Substitutions in a minibinder for a DUF2148 protein

The target was a DUF2148 domain-containing protein from Methanosarcinales, possibly a single domain of it: MTEEWQKEKVNHIVYNAISYAFERAVKATLGAGAPIMQTAMVPLVGVDLVAATEKELGITFEAGKPLHEFMADLATMLVGLGVADEIRCTPESGGNGGSMVQCRVKNCINTLALKYLREKGIESCVLCPPGFYAASAARKVFGDEFQIRITNTTAELGDGVVTFELVE

The starting design was a 79-residue helical minibinder: NRSYRFLAILFLHMSLALYYAGSDPREEFKKELEDLLENASEEAKKAIKAMLKNLEAVSKAGDPKEVVKATTKVIKALN

Here is the predicted structure of the unmutated complex.
């Protein structure tokens, strides 16, 4: 085992512990309102998060493509960063004039946090940091007049589905 | 390098979310982190203590740029 591999393993354990604590805290204070917070927080948190990652990491986003292509390119970047083993995004028809993309995730980096939540009888991860980041990046590219909703988040031992809806 | 970029996305999201969420979620997050310290390894304790210090800075922040600055220091220290 290399020193870098051992450091990455420790980082994953620590991040899962902190992600678990965060999910617990939000659910304990907001209860049934936690999923609504996920949607409502995208315009607030997302502006600062995207700006910070642009400034500190040089991550930028390409405009001029449909939502499903944008999300597929973003998924490729996130897989390259180690967020999951696979993220597969497919377009779906949205409601009134909206675009919808469903992203299937295999072996998400938050697998330990999901396991610990389940052991406490807490259902799937409602707060998905990579999903928040993806929704926030999409909002920047498609414009402030669009709503990006995370309308479905399920997670079962690292496998999950996150649905994004772009509605004007 | 790759680990640092991923850390930045996750911890910046959590810190900014806690900044906007208000004092009640931040207090609950503090309690959960303190509970985790009891059985944490030495490396995990260091990281949890760093996040508790970051949470203190989040609570005192006057704008989101102060949150980003404080959290970026934690991310760099963990890598």
């Amino acid at each position: 085992m290399t020193e870098e591999w051992q450091k990455e393993k420790v980082n994953h354990i620590v991040y899962n512990a902190i992600s678990y604590a965060f999910e617990r805290a939000v659910k304990a204070t907001l209860g049934a309102g936690a999923p609504i917070m996920q949607t409502a927080m995208v315009p607030l948190v997302g502006v600062d998060l995207v700006a910070a990652t642009e400034k500190e990491l040089g991550i930028t986003f390409e405009a001029g493509k449909p939502l499903h292509e944008f999300m597929a390119d973003l998924a490729t970047m996130l897989v390259g960063l180690g967020v999951a083993d696979e993220i597969r995004c497919t377009p779906e028809s949205g409601g009134n004039g909206g675009s919808m993309v469903q992203c299937r995730v295999k072996n998400c980096i938050n697998t330990l946090a999901l396991k610990y939540l389940r052991e406490k009888g807490i259902e799937s991860c409602v707060l998905c940091p990579p999903g928040f980041y993806a929704a926030s990046a999409a909002r920047k590219v498609f414009g402030d007049e669009f709503q990006i909703r995370i309308t479905n988040t399920t997670a079962e031992l690292g496998d999950g589905v996150v649905t994004f809806e772009l509605v004007e | 390098n790759r680990s640092y970029r991923f850390l930045a996305i996750l911890f910046l999201h959590m810190s900014l979310a806690l900044y906007y969420a208000g004092s009640d979620p931040r207090e609950e997050f503090k309690k959960e982190l303190e509970d985790l310290l009891e059985n944490a390894s030495e490396e995990a304790k260091k990281a949890i203590k760093a996040m508790l210090k970051n949470l203190e800075a989040v609570s005192k922040a006057g704008d989101p740029k102060e949150v980003v600055k404080a959290t970026t220091k934690v991310i760099k220290a963990l890598n």

The site was mostly helical. The binder's first helix ran along a largely nonpolar surface that included the target's Ile18, Phe22, Leu49, Leu57, Pro129 and Tyr133, with polar residues such as Asn11 and Asp48 alongside, and its other three helices added contacts around it. All structures and outcomes here were computed, so every effect on binding is a prediction. Each variant was built from the best design so far, the working design, and compared with it.

We begin with E28D, L36K and E43R, which together were predicted to bind far worse than the starting design. The binder's Glu28 had rested against the target's Ala25 and Thr29, its Leu36 had covered Ala17, and its Glu43 had only grazed Val10. The variant could not be placed reliably on the target. A charge facing a small nonpolar residue may have been costly, but the three effects could not be separated.

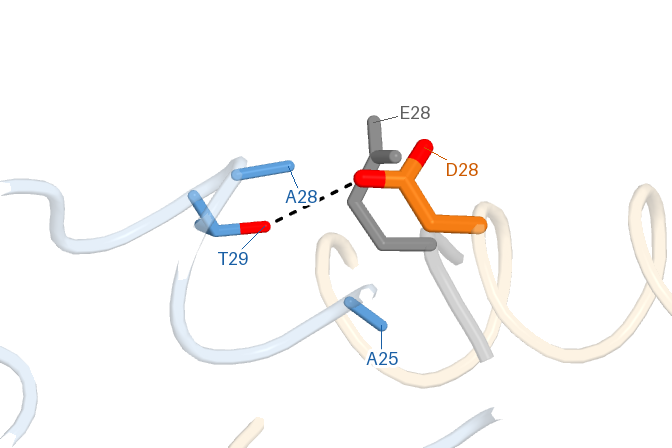
E28D near the target's Ala25, Ala28 and Thr29, with the old side chain in gray, the new one in orange and target residues in blue. The close-ups each come from a single predicted structure, whose polar contacts are dashed; a bond that most other predictions lack is treated as absent in the text.

For F6R, predicted binding fell sharply. The binder's Phe6 had sat against the target's Val83 and Ile109, and with arginine there no dependable complex emerged. Those hydrocarbon side chains suit an aromatic ring and presumably offered little to compensate for burying a charge.

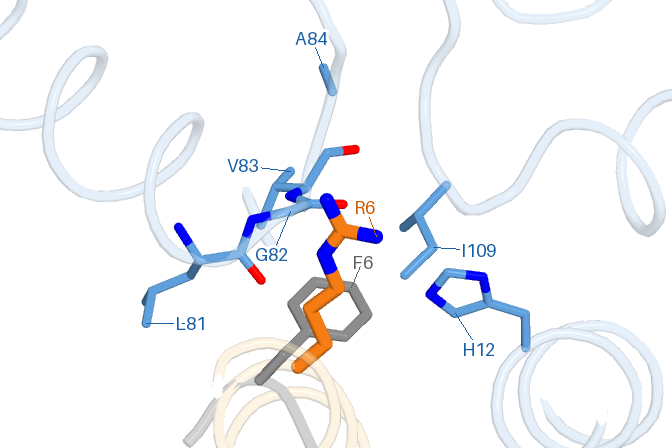
F6R laid onto the earlier design's pose, near the target's His12, Leu81, Val83 and Ile109.

Modeling suggested that E43K greatly loosened binding. The variant's placement became uncertain, although the binder's Glu43 had merely brushed the target's Val10. So faint a contact did not explain the result, but it showed that changing this position alone could do heavy damage.

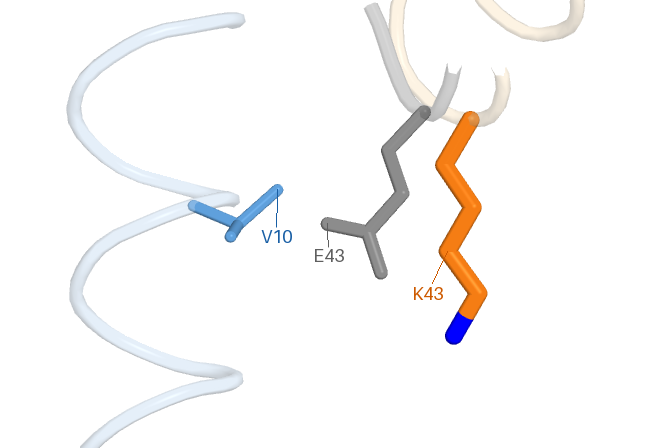
E43K laid onto the earlier design's pose, beside the target's Val10.

Next came L18W, T72Y and N79D, probably much looser than the working design. The binder's Leu18 had leaned on the target's Phe22, while its Thr72 and Asn79 had scarcely reached Glu56 and Asn11, respectively. No trustworthy arrangement was found. The larger rings may have crowded the interface, though no one substitution could be blamed.

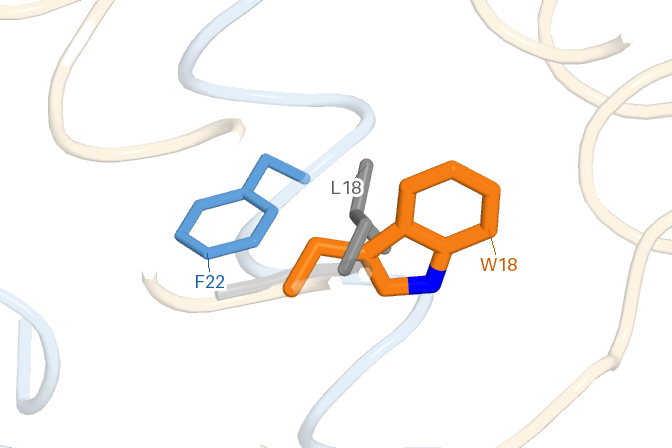
L18W laid onto the earlier design's pose, beside the target's Phe22.

The variant with L7R, F11Y and E43W was expected to associate less readily. The binder's Phe11 had met the target's Ile18, and its Leu7 and Glu43 had lain at the fringes of Tyr15 and Val10. The new contacts could not be established. Since Glu43 was again replaced, the loss need not have come from either of the other substitutions.

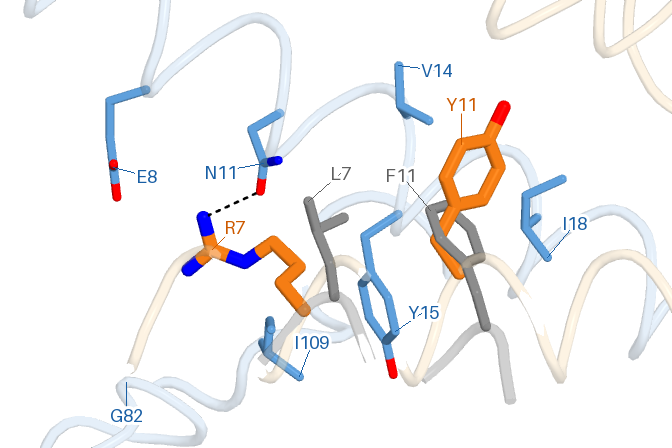
L7R and F11Y among the target's Asn11, Val14, Tyr15 and Ile18.

With L16M and V68E, the working design remained by far the better predicted binder. Its Leu16 had nestled among the target's Val45, Asp48 and Leu49, and its Val68 against Ala52. The variant found no convincing position. Methionine kept the nonpolar character, so the more obvious suspect was glutamate, a charge facing alanine and near the target's Asp48, but neither was tested alone.

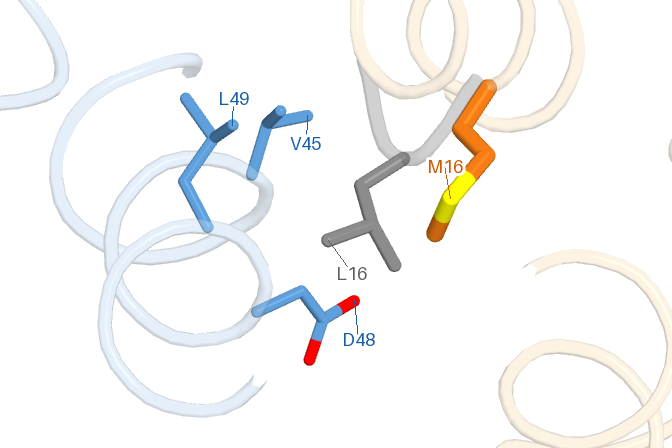
L16M beside the target's Val45, Asp48 and Leu49.

For I9P and L10W, computed binding worsened. The binder's Ile9 had contacted the target's Tyr133 and its Leu10 had contacted Pro129, and afterward the docking was unreliable. Proline lacks the backbone hydrogen that a helix needs, so it may have distorted the main binding helix, while tryptophan may have been too bulky.

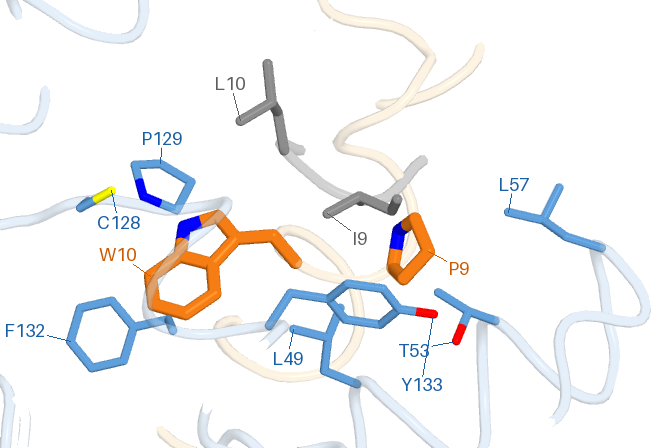
I9P and L10W laid onto the earlier design's pose, near the target's Leu49, Pro129, Phe132 and Tyr133.

The models indicated that L10K and L12D weakened binding severely. The binder's Leu10 had lain against the target's Pro129, and its Leu12 had skimmed Leu49, Ala52 and Thr53. Again no clear complex formed. Both substitutions brought charge to mostly nonpolar surroundings, where shedding water would probably be expensive.

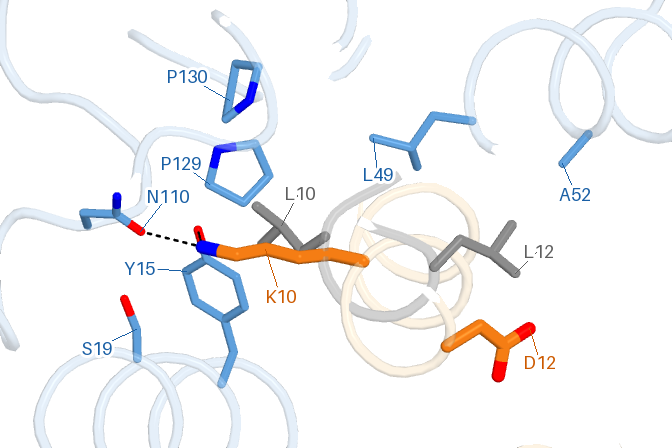
L10K and L12D near the target's Tyr15, Leu49, Ala52 and Pro129.

Then came L7N and A47R, probably tighter than the starting design. The binder's Ala47 had touched only the target's Val14, whereas Arg47 lay along Val10 and Val14 and hydrogen-bonded to Asn11. The binder's Asn7 traded a faint contact with Tyr15 for one with Asn11, and its Pro25 picked up the target's Leu30. Arginine's hydrocarbon stem and polar tip seemed well matched to this mixed surface, though the credit belonged to the pair. Both were carried into the new working design.

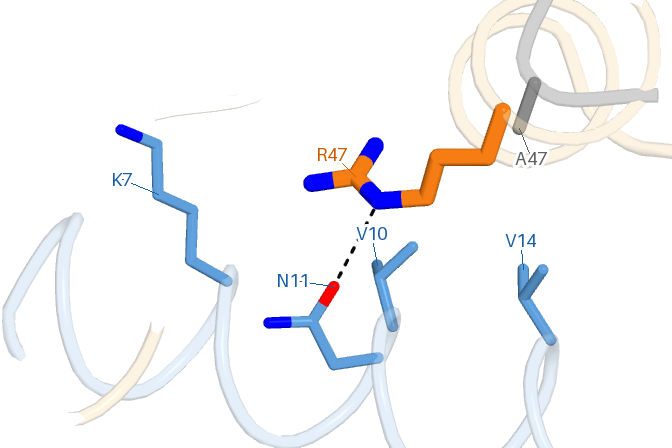
A47R beside the target's Lys7, Val10, Asn11 and Val14.

The D24K variant was predicted to associate far more readily. Lysine touched the target's Thr29, just as aspartate had. Elsewhere the binder's His13 and Met14 both gained contact with the target's Leu127, while its Arg2 left Leu81 and its Lys76 lost a salt bridge to Glu56. The binder may have settled a little differently, but the local contact did not explain so large a gain. D24K was kept.

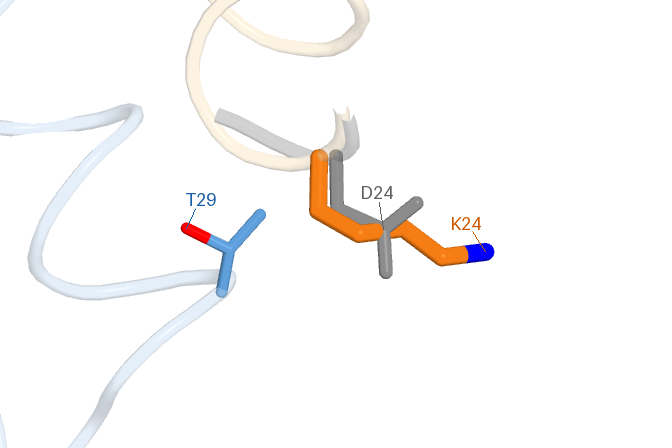
D24K beside the target's Thr29.

Against this new working design, S3T, F11L and L36M were predicted to lose by a wide margin. The binder's Ser3 had hydrogen-bonded to the target's Asn11, which Thr3 hardly reached. Its Phe11 had spanned the target's Tyr15 and Ile18, whereas leucine kept only Tyr15, and Met36 preserved the contact with Ala17. The Leu127 contacts also vanished, as did a hydrogen bond from the binder's Tyr20 to the target's Asp48. These scattered losses plausibly added up.

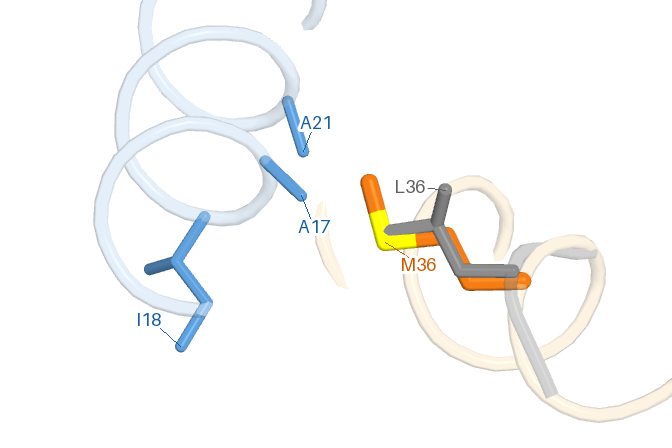
L36M beside the target's Ala17, Ile18 and Ala21.

For F6R with V68I, predicted binding dropped steeply. The binder's Phe6 had by then been sitting against the target's Asn11, Gly82 and Ile109, and its Val68 against Ala52. The variant had no well-defined placement, echoing the earlier arginine at position 6 and suggesting again that the ring mattered.

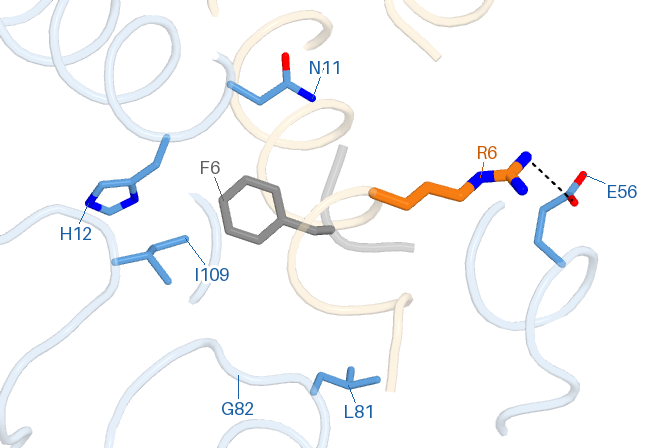
F6R near the target's Asn11, His12, Gly82 and Ile109.

On its own, V68I loosened binding in the modeled complex. Isoleucine kept the target's Ala52 and reached Asp48, while the binder's Arg2 regained Leu81 and its Arg5 added Ile59. These extra contacts did not account for the decline, a reminder that touching more of a target need not help. The working design kept its valine.

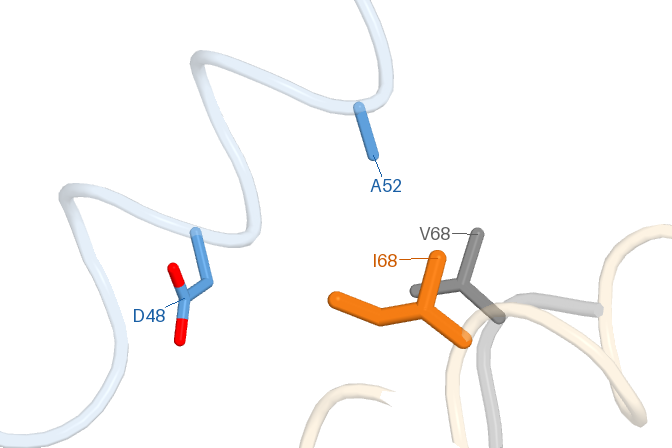
V68I beside the target's Asp48 and Ala52.

The pair I9F and H13Q was probably tighter than the working design. Where the binder's Ile9 had reached only the target's Tyr133, Phe9 also met Leu78, Leu81 and Val83, apparently filling a nonpolar pocket more completely. Gln13 retained the histidine's contacts with the target's Leu49, Leu127 and Phe132 but gave up Pro129, and the binder's Asn7 gained a hydrogen bond to Asn11. The ring offered the likelier explanation, though it was not tested separately. Both substitutions were carried forward.

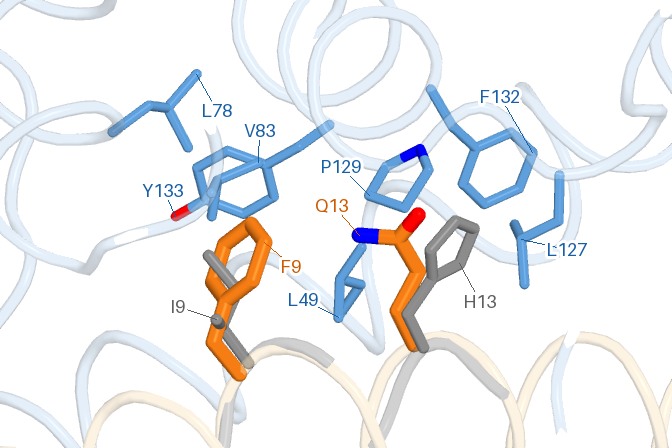
I9F and H13Q among the target's Leu49, Leu78, Val83, Leu127, Phe132 and Tyr133.

With F11Y, P25A and V68I, the design was expected to associate more readily. The binder's Phe11 had no longer been making steady contact, whereas Tyr11 engaged the target's Tyr15 and Ile18. The binder's Ala25 gave up proline's contact with Leu30 and only grazed the target's Ala25 and Thr29, while Ile68 again added Asp48 to Ala52. New hydrogen bonds joined the binder's Tyr4 to Glu56 and its Gln13 to the backbone of Pro129, although its Ala8, Leu12 and Leu16 lost contact with Leu57, Ala52 and Asp48, respectively. Because V68I alone had been unfavorable, the gain probably came from its companions or from the combination. All three were kept.

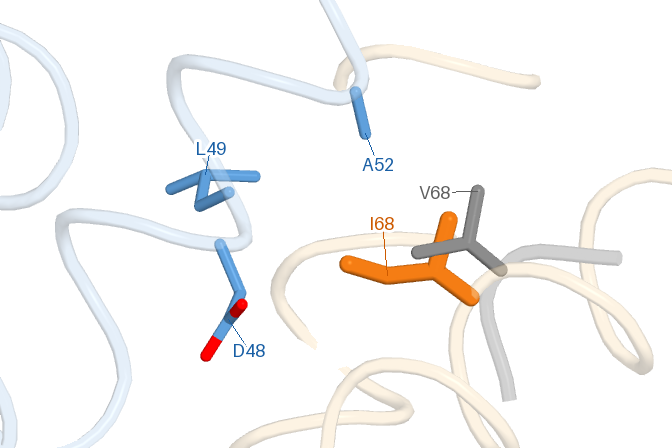
V68I beside the target's Asp48, Leu49 and Ala52.

That variant was the best overall, carrying L7N, I9F, F11Y, H13Q, D24K, P25A, A47R and V68I. It had a confidently modeled interface and was predicted to bind far better than the start: NRSYRFNAFLYLQMSLALYYAGSKAREEFKKELEDLLENASEEAKKRIKAMLKNLEAVSKAGDPKEVIKATTKVIKALN

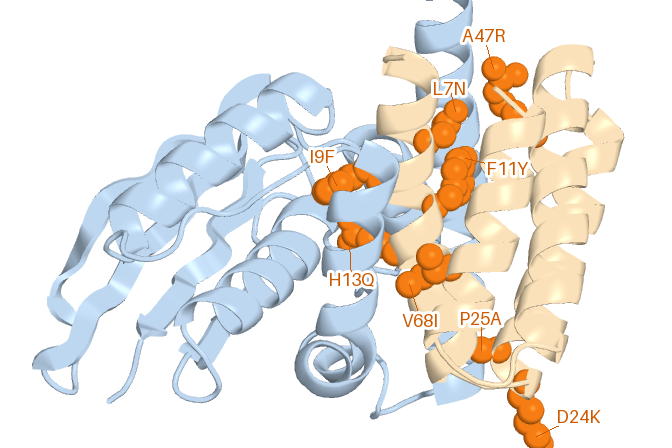
The whole final complex, with the target in pale blue, the binder in pale orange and side chains that differ from the start as orange spheres.

For this target, the predictions favored an intact first helix with a largely nonpolar face. That meant phenylalanine at binder position 6 against the target's Ile109, phenylalanine at 9 in the pocket of Leu78, Leu81, Val83 and Tyr133, and an aromatic ring at 11 against Tyr15 and Ile18. The binder's Leu10, Met14, Leu16, Leu18 and Phe29 completed the nonpolar surface. Polar groups were favored where they found partners, with the binder's Ser3 and Arg47 bonding to the target's Asn11 and its Gln13 to the backbone of Pro129. Many of these preferences rested on combined substitutions, while Lys24 and Glu43 were each supported by a single substitution, for reasons the contacts left unclear.

The predictions argued against arginine at binder position 6 and against replacing Glu43. More tentatively, they disfavored proline within the first helix, charges at 10, 12, 36 or 68, and tryptophan at 10 or 18. Added bulk looked most promising where a nonpolar pocket had room to receive it.